Scientist: The target is an HNH endonuclease family protein from Campylobacter lari: MTTYATDNNHHSFIPLDANIQIEHVLPIKYKEYNWDEIFTEDEREDWTNALANLTLISMRKNVQALNYDFARKKEIYANKDKILTCYTITQDIIHNYTEWNTNSLEKRKKELIEKISNILSI

The starting minibinder is: SNDIKPKVEIDKKKKKLTLTIERDGKEKEIEINNPQELIKEIEEFDKSSKKNKDGKKERYLFSKSINIALEYAIDKLKEELKQ

The two are predicted to dock like this:
Amino acid sequence: MTTYATDNNHHSFIPLDANIQIEHVLPIKYKEYNWDEIFTEDEREDWTNALANLTLISMRKNVQALNYDFARKKEIYANKDKILTCYTITQDIIHNYTEWNTNSLEKRKKELIEKISNILSI
Amino acid sequence: SNDIKPKVEIDKKKKKLTLTIERDGKEKEIEINNPQELIKEIEEFDKSSKKNKDGKKERYLFSKSINIALEYAIDKLKEELKQ
Repeated sequence: MTTYATDNNHHSFIPLDANIQIEHVLPIKYKEYNWDEIFTEDEREDWTNALANLTLISMRKNVQALNYDFARKKEIYANKDKILTCYTITQDIIHNYTEWNTNSLEKRKKELIEKISNILSI
Repeated sequence: SNDIKPKVEIDKKKKKLTLTIERDGKEKEIEINNPQELIKEIEEFDKSSKKNKDGKKERYLFSKSINIALEYAIDKLKEELKQ
């Protein structure tokens, strides 16, 4: 499967790894690493599958990150192995957030909307 | 194969974002002509996650298309800020 983005003025092909996966930062399997101490049940219903909780990673990193706590996930996302590609939207999570809670998700939702709106407005 | 490929097209002059997604096994194009339409699409996506009424594959492909658009948007913003 070839996935790409382009603009009409400057055609570009973003060669995406065929194994690109959607990563849940707050994982679906929330109990093993005590995500339920951070998020109430209602908050997990609201946020687990919300766009702000989703990002792009490789299948290899997706398998490694599973349901770990946020600190461990950030180490996996940041993998300094120069062979592995790390997406910019995922690096923003690493660099801008020290914790992952409802306040983080609300902030990220606002940031994501602003980033895409910048393209459509400018 | 008949796999539907997630595509993202951005036309800055026309202020248009086009996403190719899958719905009911068929390719569908969604055109977003302003930020308010995009906000509405994101809110509808987030709302549907509570009801679990969308298929897993359809939500996966939609979220992938949006995240690719976000990745592209961030790269273009960084280029503009370097000027």

Colleague: Every structure and outcome here is predicted; none is measured.

Scientist: True or false: swapping I10L/L38Y/Y72H into the binder changes binding very little.

Colleague: False; predicted binding deteriorates. In the template, our best design so far, I10 in strand 1 pairs with the backbone of target T6 and N8. L38 in helix 1 meets target I116, and Y72 in helix 2 covers target A5, D7 and I14. The candidate cannot be placed reliably, so its new contacts are unknown.

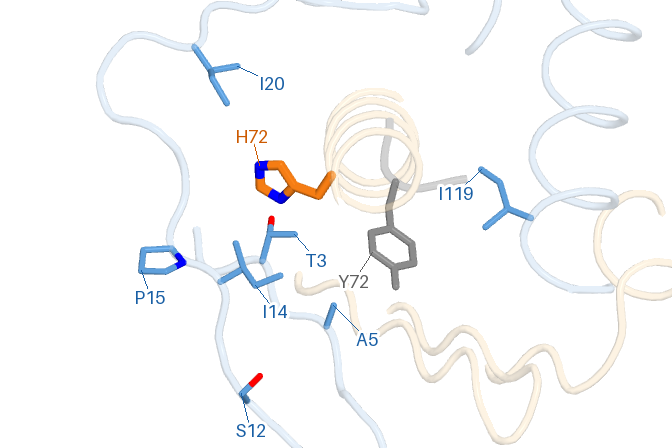
Y72H near target A5, S12 and I14, with the old side chain gray, the new one orange and target residues blue. Dashes in these pictures mark polar contacts in a single prediction; the text follows the consensus of the predictions, so the two can differ.

Scientist: Is D3A/I32M/D46K favourable or unfavourable?

Colleague: Very unfavourable in the prediction, with no dependable pose. Binder loop residues D3 and I32 only graze the target, but D46 in helix 1 forms a salt bridge with target K109 and hydrogen-bonds to target L51's backbone. Reversing that charge plausibly spoils both.

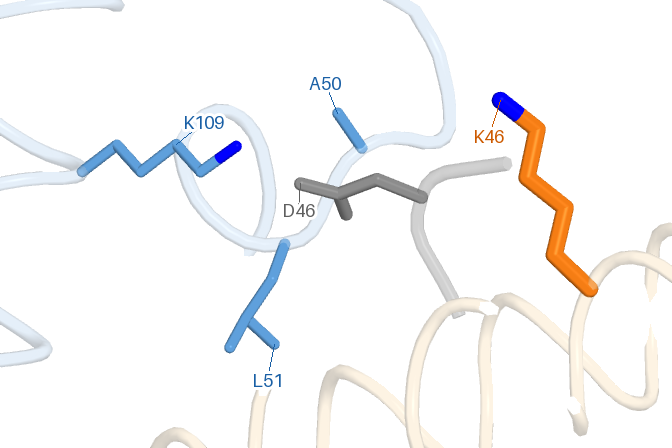
D46K overlaid on the template's pose, near target A50, L51 and K109.

Scientist: Does binding get worse or better with V8L/K13Y/S49H?

Colleague: Much worse, as modelled, and placement becomes uncertain. Binder V8 pairs strand 1 with the backbone of target Y4 and T6, where a larger side chain might fit poorly. Binder S49, against target N49, and the peripheral K13 could also contribute.

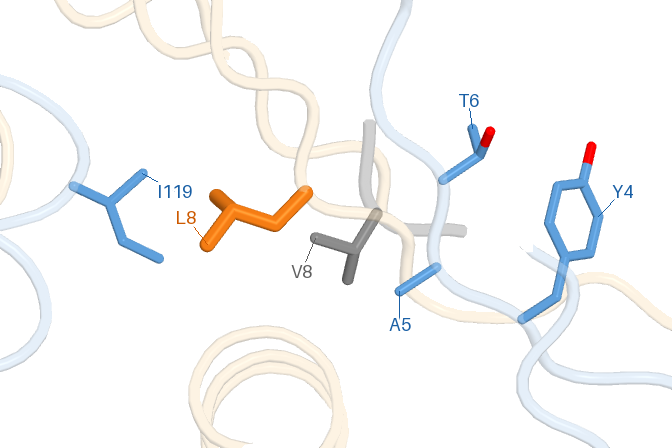
V8L overlaid on the template's pose, near target Y4, A5 and T6.

Scientist: Should I expect D11E/E71K/E80Y to leave binding intact, or change it?

Colleague: Expect a large change for the worse, without a clear pose. E71 in helix 2 hydrogen-bonds to the backbone of target T88 and I89, an acceptor role lysine cannot fill. That is a plausible cause, although binder D11 also bonds to target N8. Binder E80 has no consistent partner.

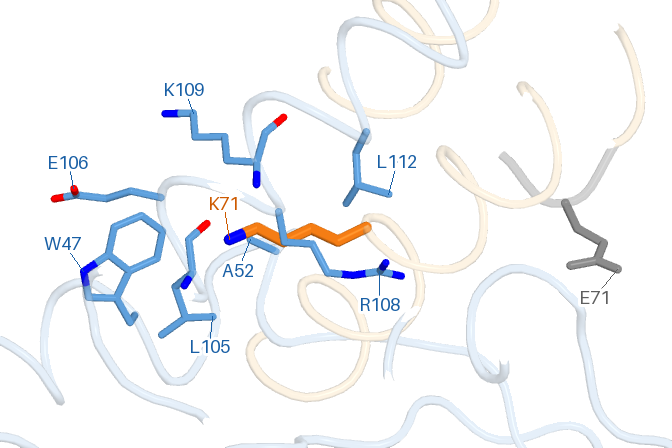
E71K overlaid on the template's pose, with target R108, K109 and L112.

Scientist: Can I order L38I/E43V/I68Q without worrying about losing binding?

Colleague: No, predicted binding drops sharply. Of these binder residues, only L38 makes substantial contact, with target I116. Altered branching there might matter, but without a trustworthy pose the cause stays unclear.

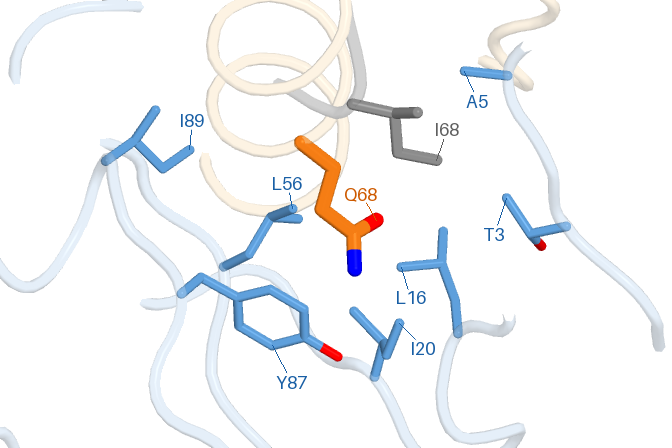
I68Q overlaid on the template's pose, near target I20, L56 and Y87.

Scientist: Is the S63H candidate a weaker or stronger partner?

Colleague: Far weaker, the prediction suggests, and no convincing pose emerges. S63 in helix 2 just brushes target I22 and L54. A histidine ring may be hard to accommodate with this template's surrounding side chains.

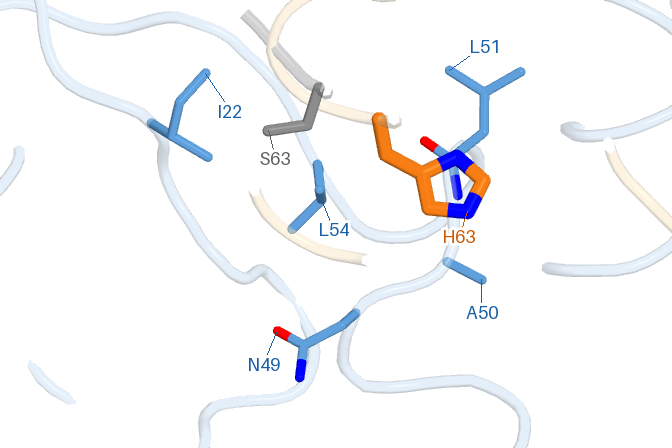
S63H near target I22, A50, L51 and L54.

Scientist: True or false: K64L/E71R/Y72F changes binding very little.

Colleague: False; computed binding deteriorates greatly, leaving the pose unresolved. All three lie in helix 2. Leucine cannot reproduce binder K64's side-chain bonding to target I20's backbone, and arginine probably cannot replace binder E71's acceptor role. Phenylalanine keeps the ring at position 72 but lacks its hydroxyl.

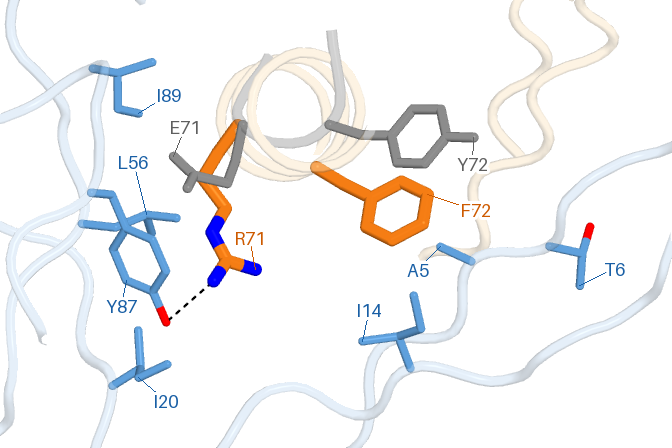
E71R/Y72F near target A5, I14, Y87 and I89.

Scientist: Is L17N/L70Q/I74M favourable or unfavourable?

Colleague: Strongly unfavourable, as predicted, with no reliable placement. L17 in strand 2 rests on target L120. In helix 2, L70 meets target L112 and I116, while I74 meets target I89 and K115. Two polar amides probably suit this greasy surface poorly.

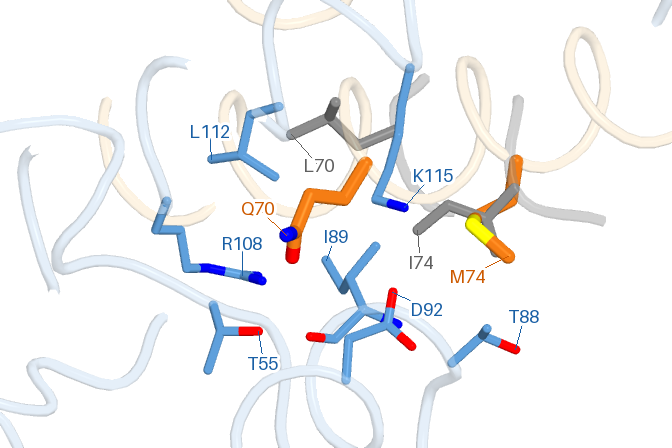
L70Q/I74M overlaid on the template's pose, near target I89, L112 and K115.

Scientist: Does binding get worse or better with P6A/V8Q/I10T?

Colleague: Much worse, by prediction, and the pose is uncertain. In strand 1, P6 makes only light contact, but V8 and I10 pair with the target's backbone. Although those bonds use no side-chain atoms, more polar side chains might unsettle the strand presenting them.

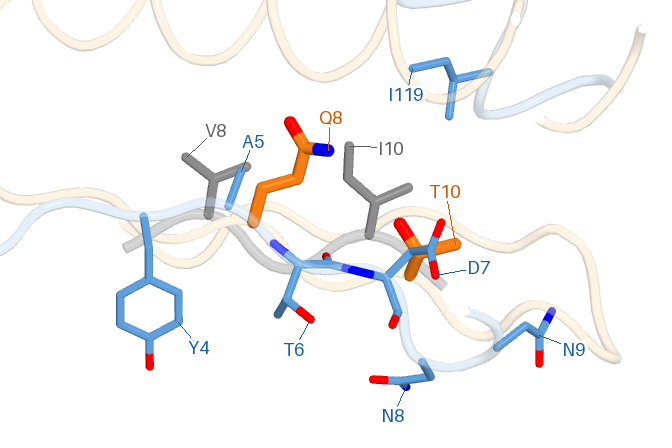
V8Q/I10T overlaid on the template's pose, near target Y4, T6 and N8.

Scientist: Should I expect V8I/K13L/K64W to leave binding intact?

Colleague: Expect it to worsen greatly, with no settled pose. Binder K64 lies against target I20 and I22, where tryptophan may be too bulky. Enlarging binder V8 could also disturb the strand pairing, so neither can be singled out.

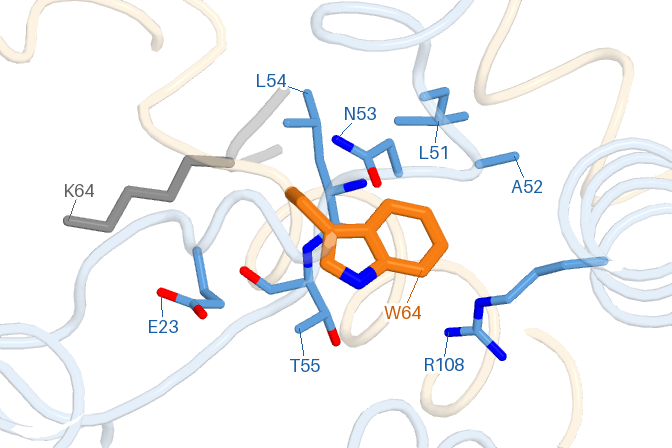
K64W overlaid on the template's pose, with target E23, L54 and T55.

Scientist: Can I order F45L/E71D/Y72K without losing binding?

Colleague: No, modelled binding drops. Position 45 in helix 1 loses target L51 and L54. Binder D71 keeps the bonds to the backbone of target T88 and I89 but loses the one to that threonine's side chain. Binder K72 gives up the aromatic packing. The pose shifts, breaking the pairing with target T6.

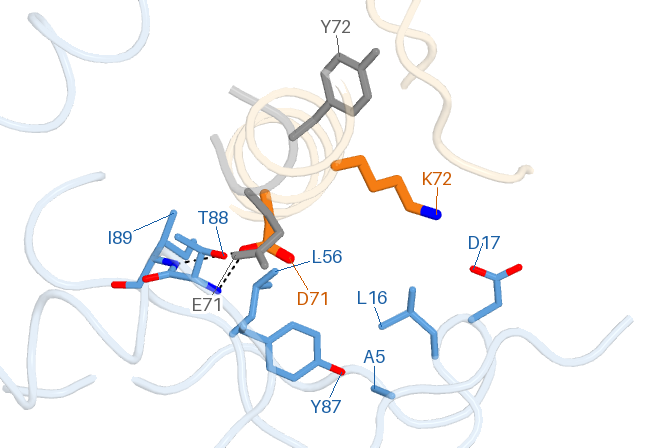
E71D/Y72K near target L16, Y87, T88 and I89.

Scientist: Is the N67L candidate a weaker or stronger partner?

Colleague: Apparently neither, in the prediction. In helix 2, leucine keeps target L56 and I89 and trades target I22 for L51, L54 and T55. That hydrophobic match looks sensible, but binder K15 loses its bond to target S121's backbone, perhaps offsetting it. The template stays.

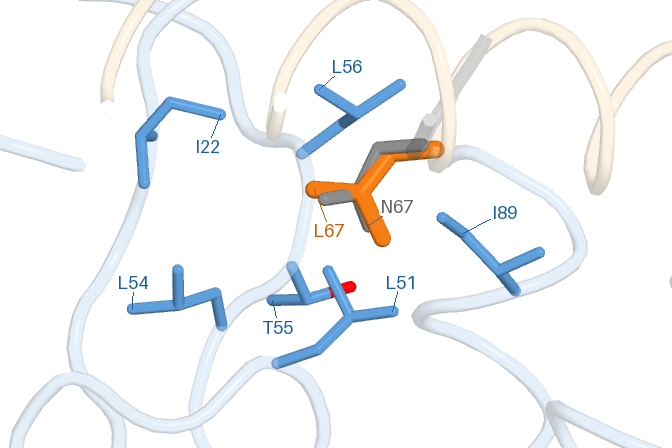
N67L near target L51, L54, L56 and I89.

Scientist: True or false: K16R changes binding very little.

Colleague: True, as computed. Either positive side chain in strand 2 merely skims target L120. Elsewhere, binder L70 gains packing while binder K15 and D75 lose hydrogen bonds. The swap is not kept.

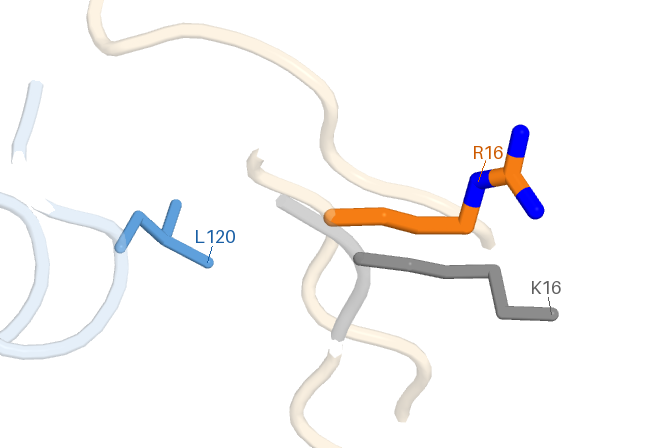
K16R beside target L120.

Scientist: Is E9R/I32V/L70Q favourable or unfavourable?

Colleague: Highly unfavourable for predicted binding, with no credible pose. Binder E9 and I32 scarcely reach the target, so suspicion falls on glutamine replacing leucine against target L112 and I116. However, L70Q is never tried alone.

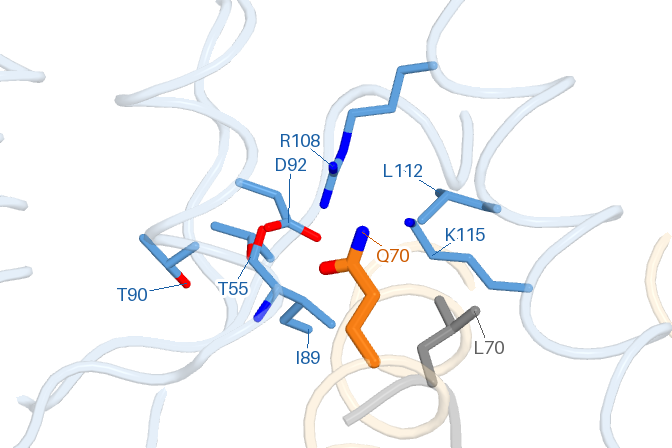
L70Q overlaid on the template's pose, near target I89, L112 and K115.

Scientist: Does binding get worse or better with L17R?

Colleague: Far worse, according to the prediction, and the binder cannot be confidently positioned. This lone swap replaces a hydrophobic contact with target L120 by a long, charged side chain that is probably costly to bury.

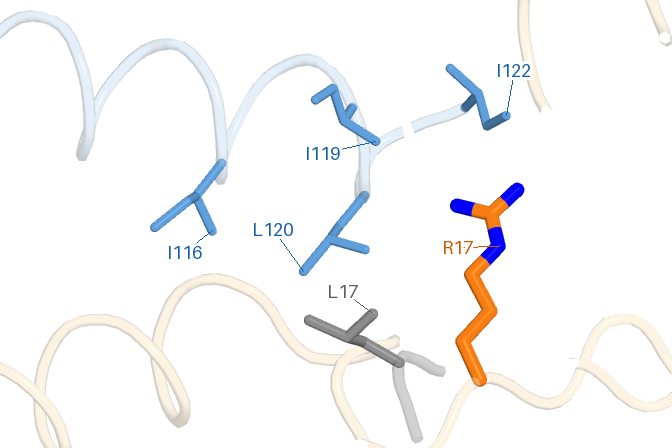
L17R near target I116, I119, L120 and I122.

Scientist: Should I expect P6W/K15N/A73S to leave binding intact, or change it?

Colleague: Expect a change for the worse. Binder W6 gains packing with target I14 and L16, plus a backbone bond. Binder N15 trades target S121 for I122, and binder S73 meets target I119. But the pose shifts and strand 1 loses its pairing with target T6, which may outweigh those gains.

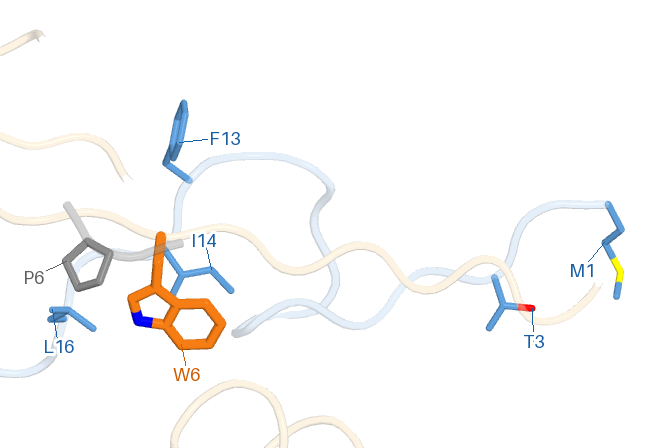
P6W near target T3, I14 and L16.

Scientist: Can I order E43D/S63H/N67L without worrying about losing binding?

Colleague: Yes, predicted binding improves greatly, and this becomes the template. Where serine hardly made contact, binder H63 lies against target A50 and L51 and bonds to the latter's backbone. Binder L67 spreads across target L51, L54, T55, L56 and I89. D43 in helix 1 has no stable contact, whereas glutamate grazed target K109. The pose shifts: binder K56 gains a salt bridge with target E45, while binder I42 and F45 release target L51.

S63H alone is strongly harmful in the predictions and N67L alone is neutral, so the swaps appear to cooperate. Leucine, one helical turn away, may favour a pose that accommodates histidine, though E43D could contribute too.

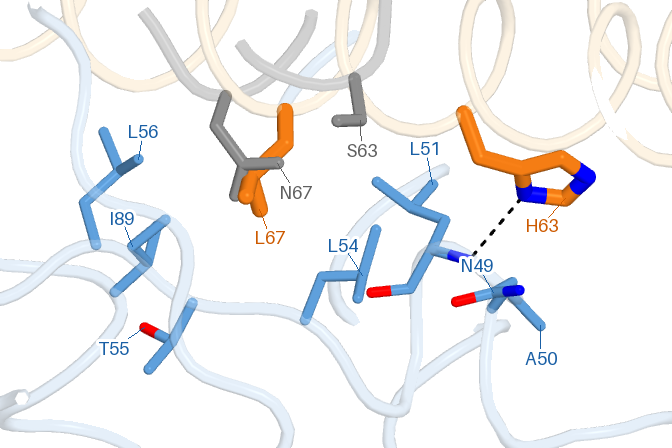
S63H/N67L near target A50, L51, L54, L56 and I89.

Scientist: Does adding I39K make a weaker or stronger partner?

Colleague: Stronger, as modelled, so it joins the template. Lysine in helix 1 still leans on target I113, presumably through its hydrocarbon stem. Elsewhere, binder K15 bonds to target L120's backbone and binder L17 reaches target I116, while binder L70 loses some packing. The local contact alone does not explain the gain.

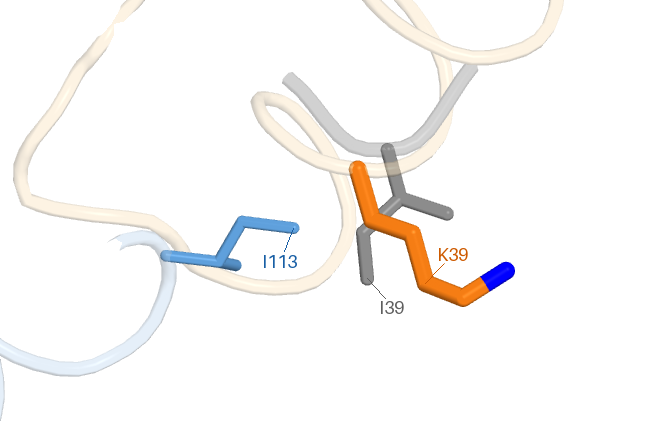
I39K beside target I113.

Scientist: True or false: K64M changes this template's binding very little.

Colleague: False; predicted binding deteriorates. Binder K64 now contacts target I22, and methionine adds target I20 and L56. Yet the pose shifts, binder L17 and I32 leave target I116, and binder K15 loses its bond to target L120. Those losses may outweigh the extra packing.

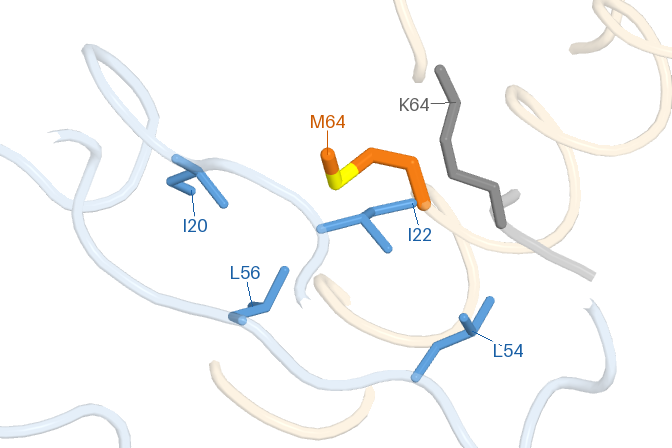
K64M near target I20, I22, L54 and L56.

Scientist: Which design is best overall?

Colleague: The one carrying I39K/E43D/S63H/N67L, predicted to bind far better than the start: SNDIKPKVEIDKKKKKLTLTIERDGKEKEIEINNPQELKKEIDEFDKSSKKNKDGKKERYLFHKSILIALEYAIDKLKEELKQ

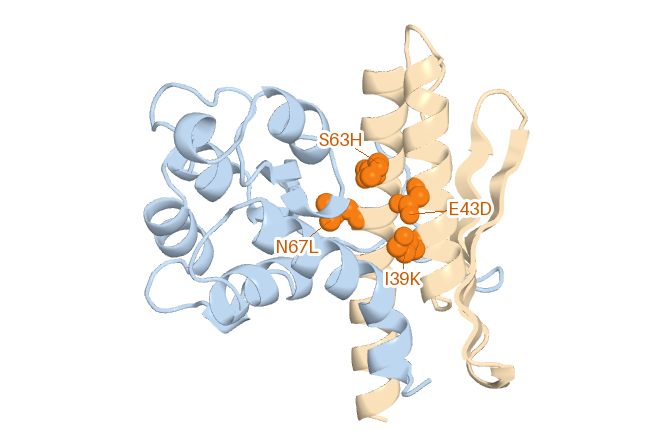
The final complex, with the target pale blue, the binder pale orange and side chains differing from the start as orange spheres.

Scientist: What does this target want from a binder?

Colleague: The predictions favour hydrophobic packing held in place by polar anchors. In helix 2, they favour H63 together with L67 around target L51, leucine at 70 against target L112 and I116, and glutamate at 71 for the backbone of target T88 and I89. Binder Y72 supplies an aromatic ring against target A5 and I14.

They also favour keeping binder V8 paired with target T6, binder L17 hydrophobic, and lysines at binder positions 39 and 64. In the final model, binder D43 and K56 form salt bridges with target K109 and E45, respectively.

They disfavour arginine at binder position 17, methionine at 64 and H63 on its own. Polar replacements for binder L70, charge reversal at binder D46 or E71, and disruption of strand 1 also look risky, though that evidence comes only from combined swaps.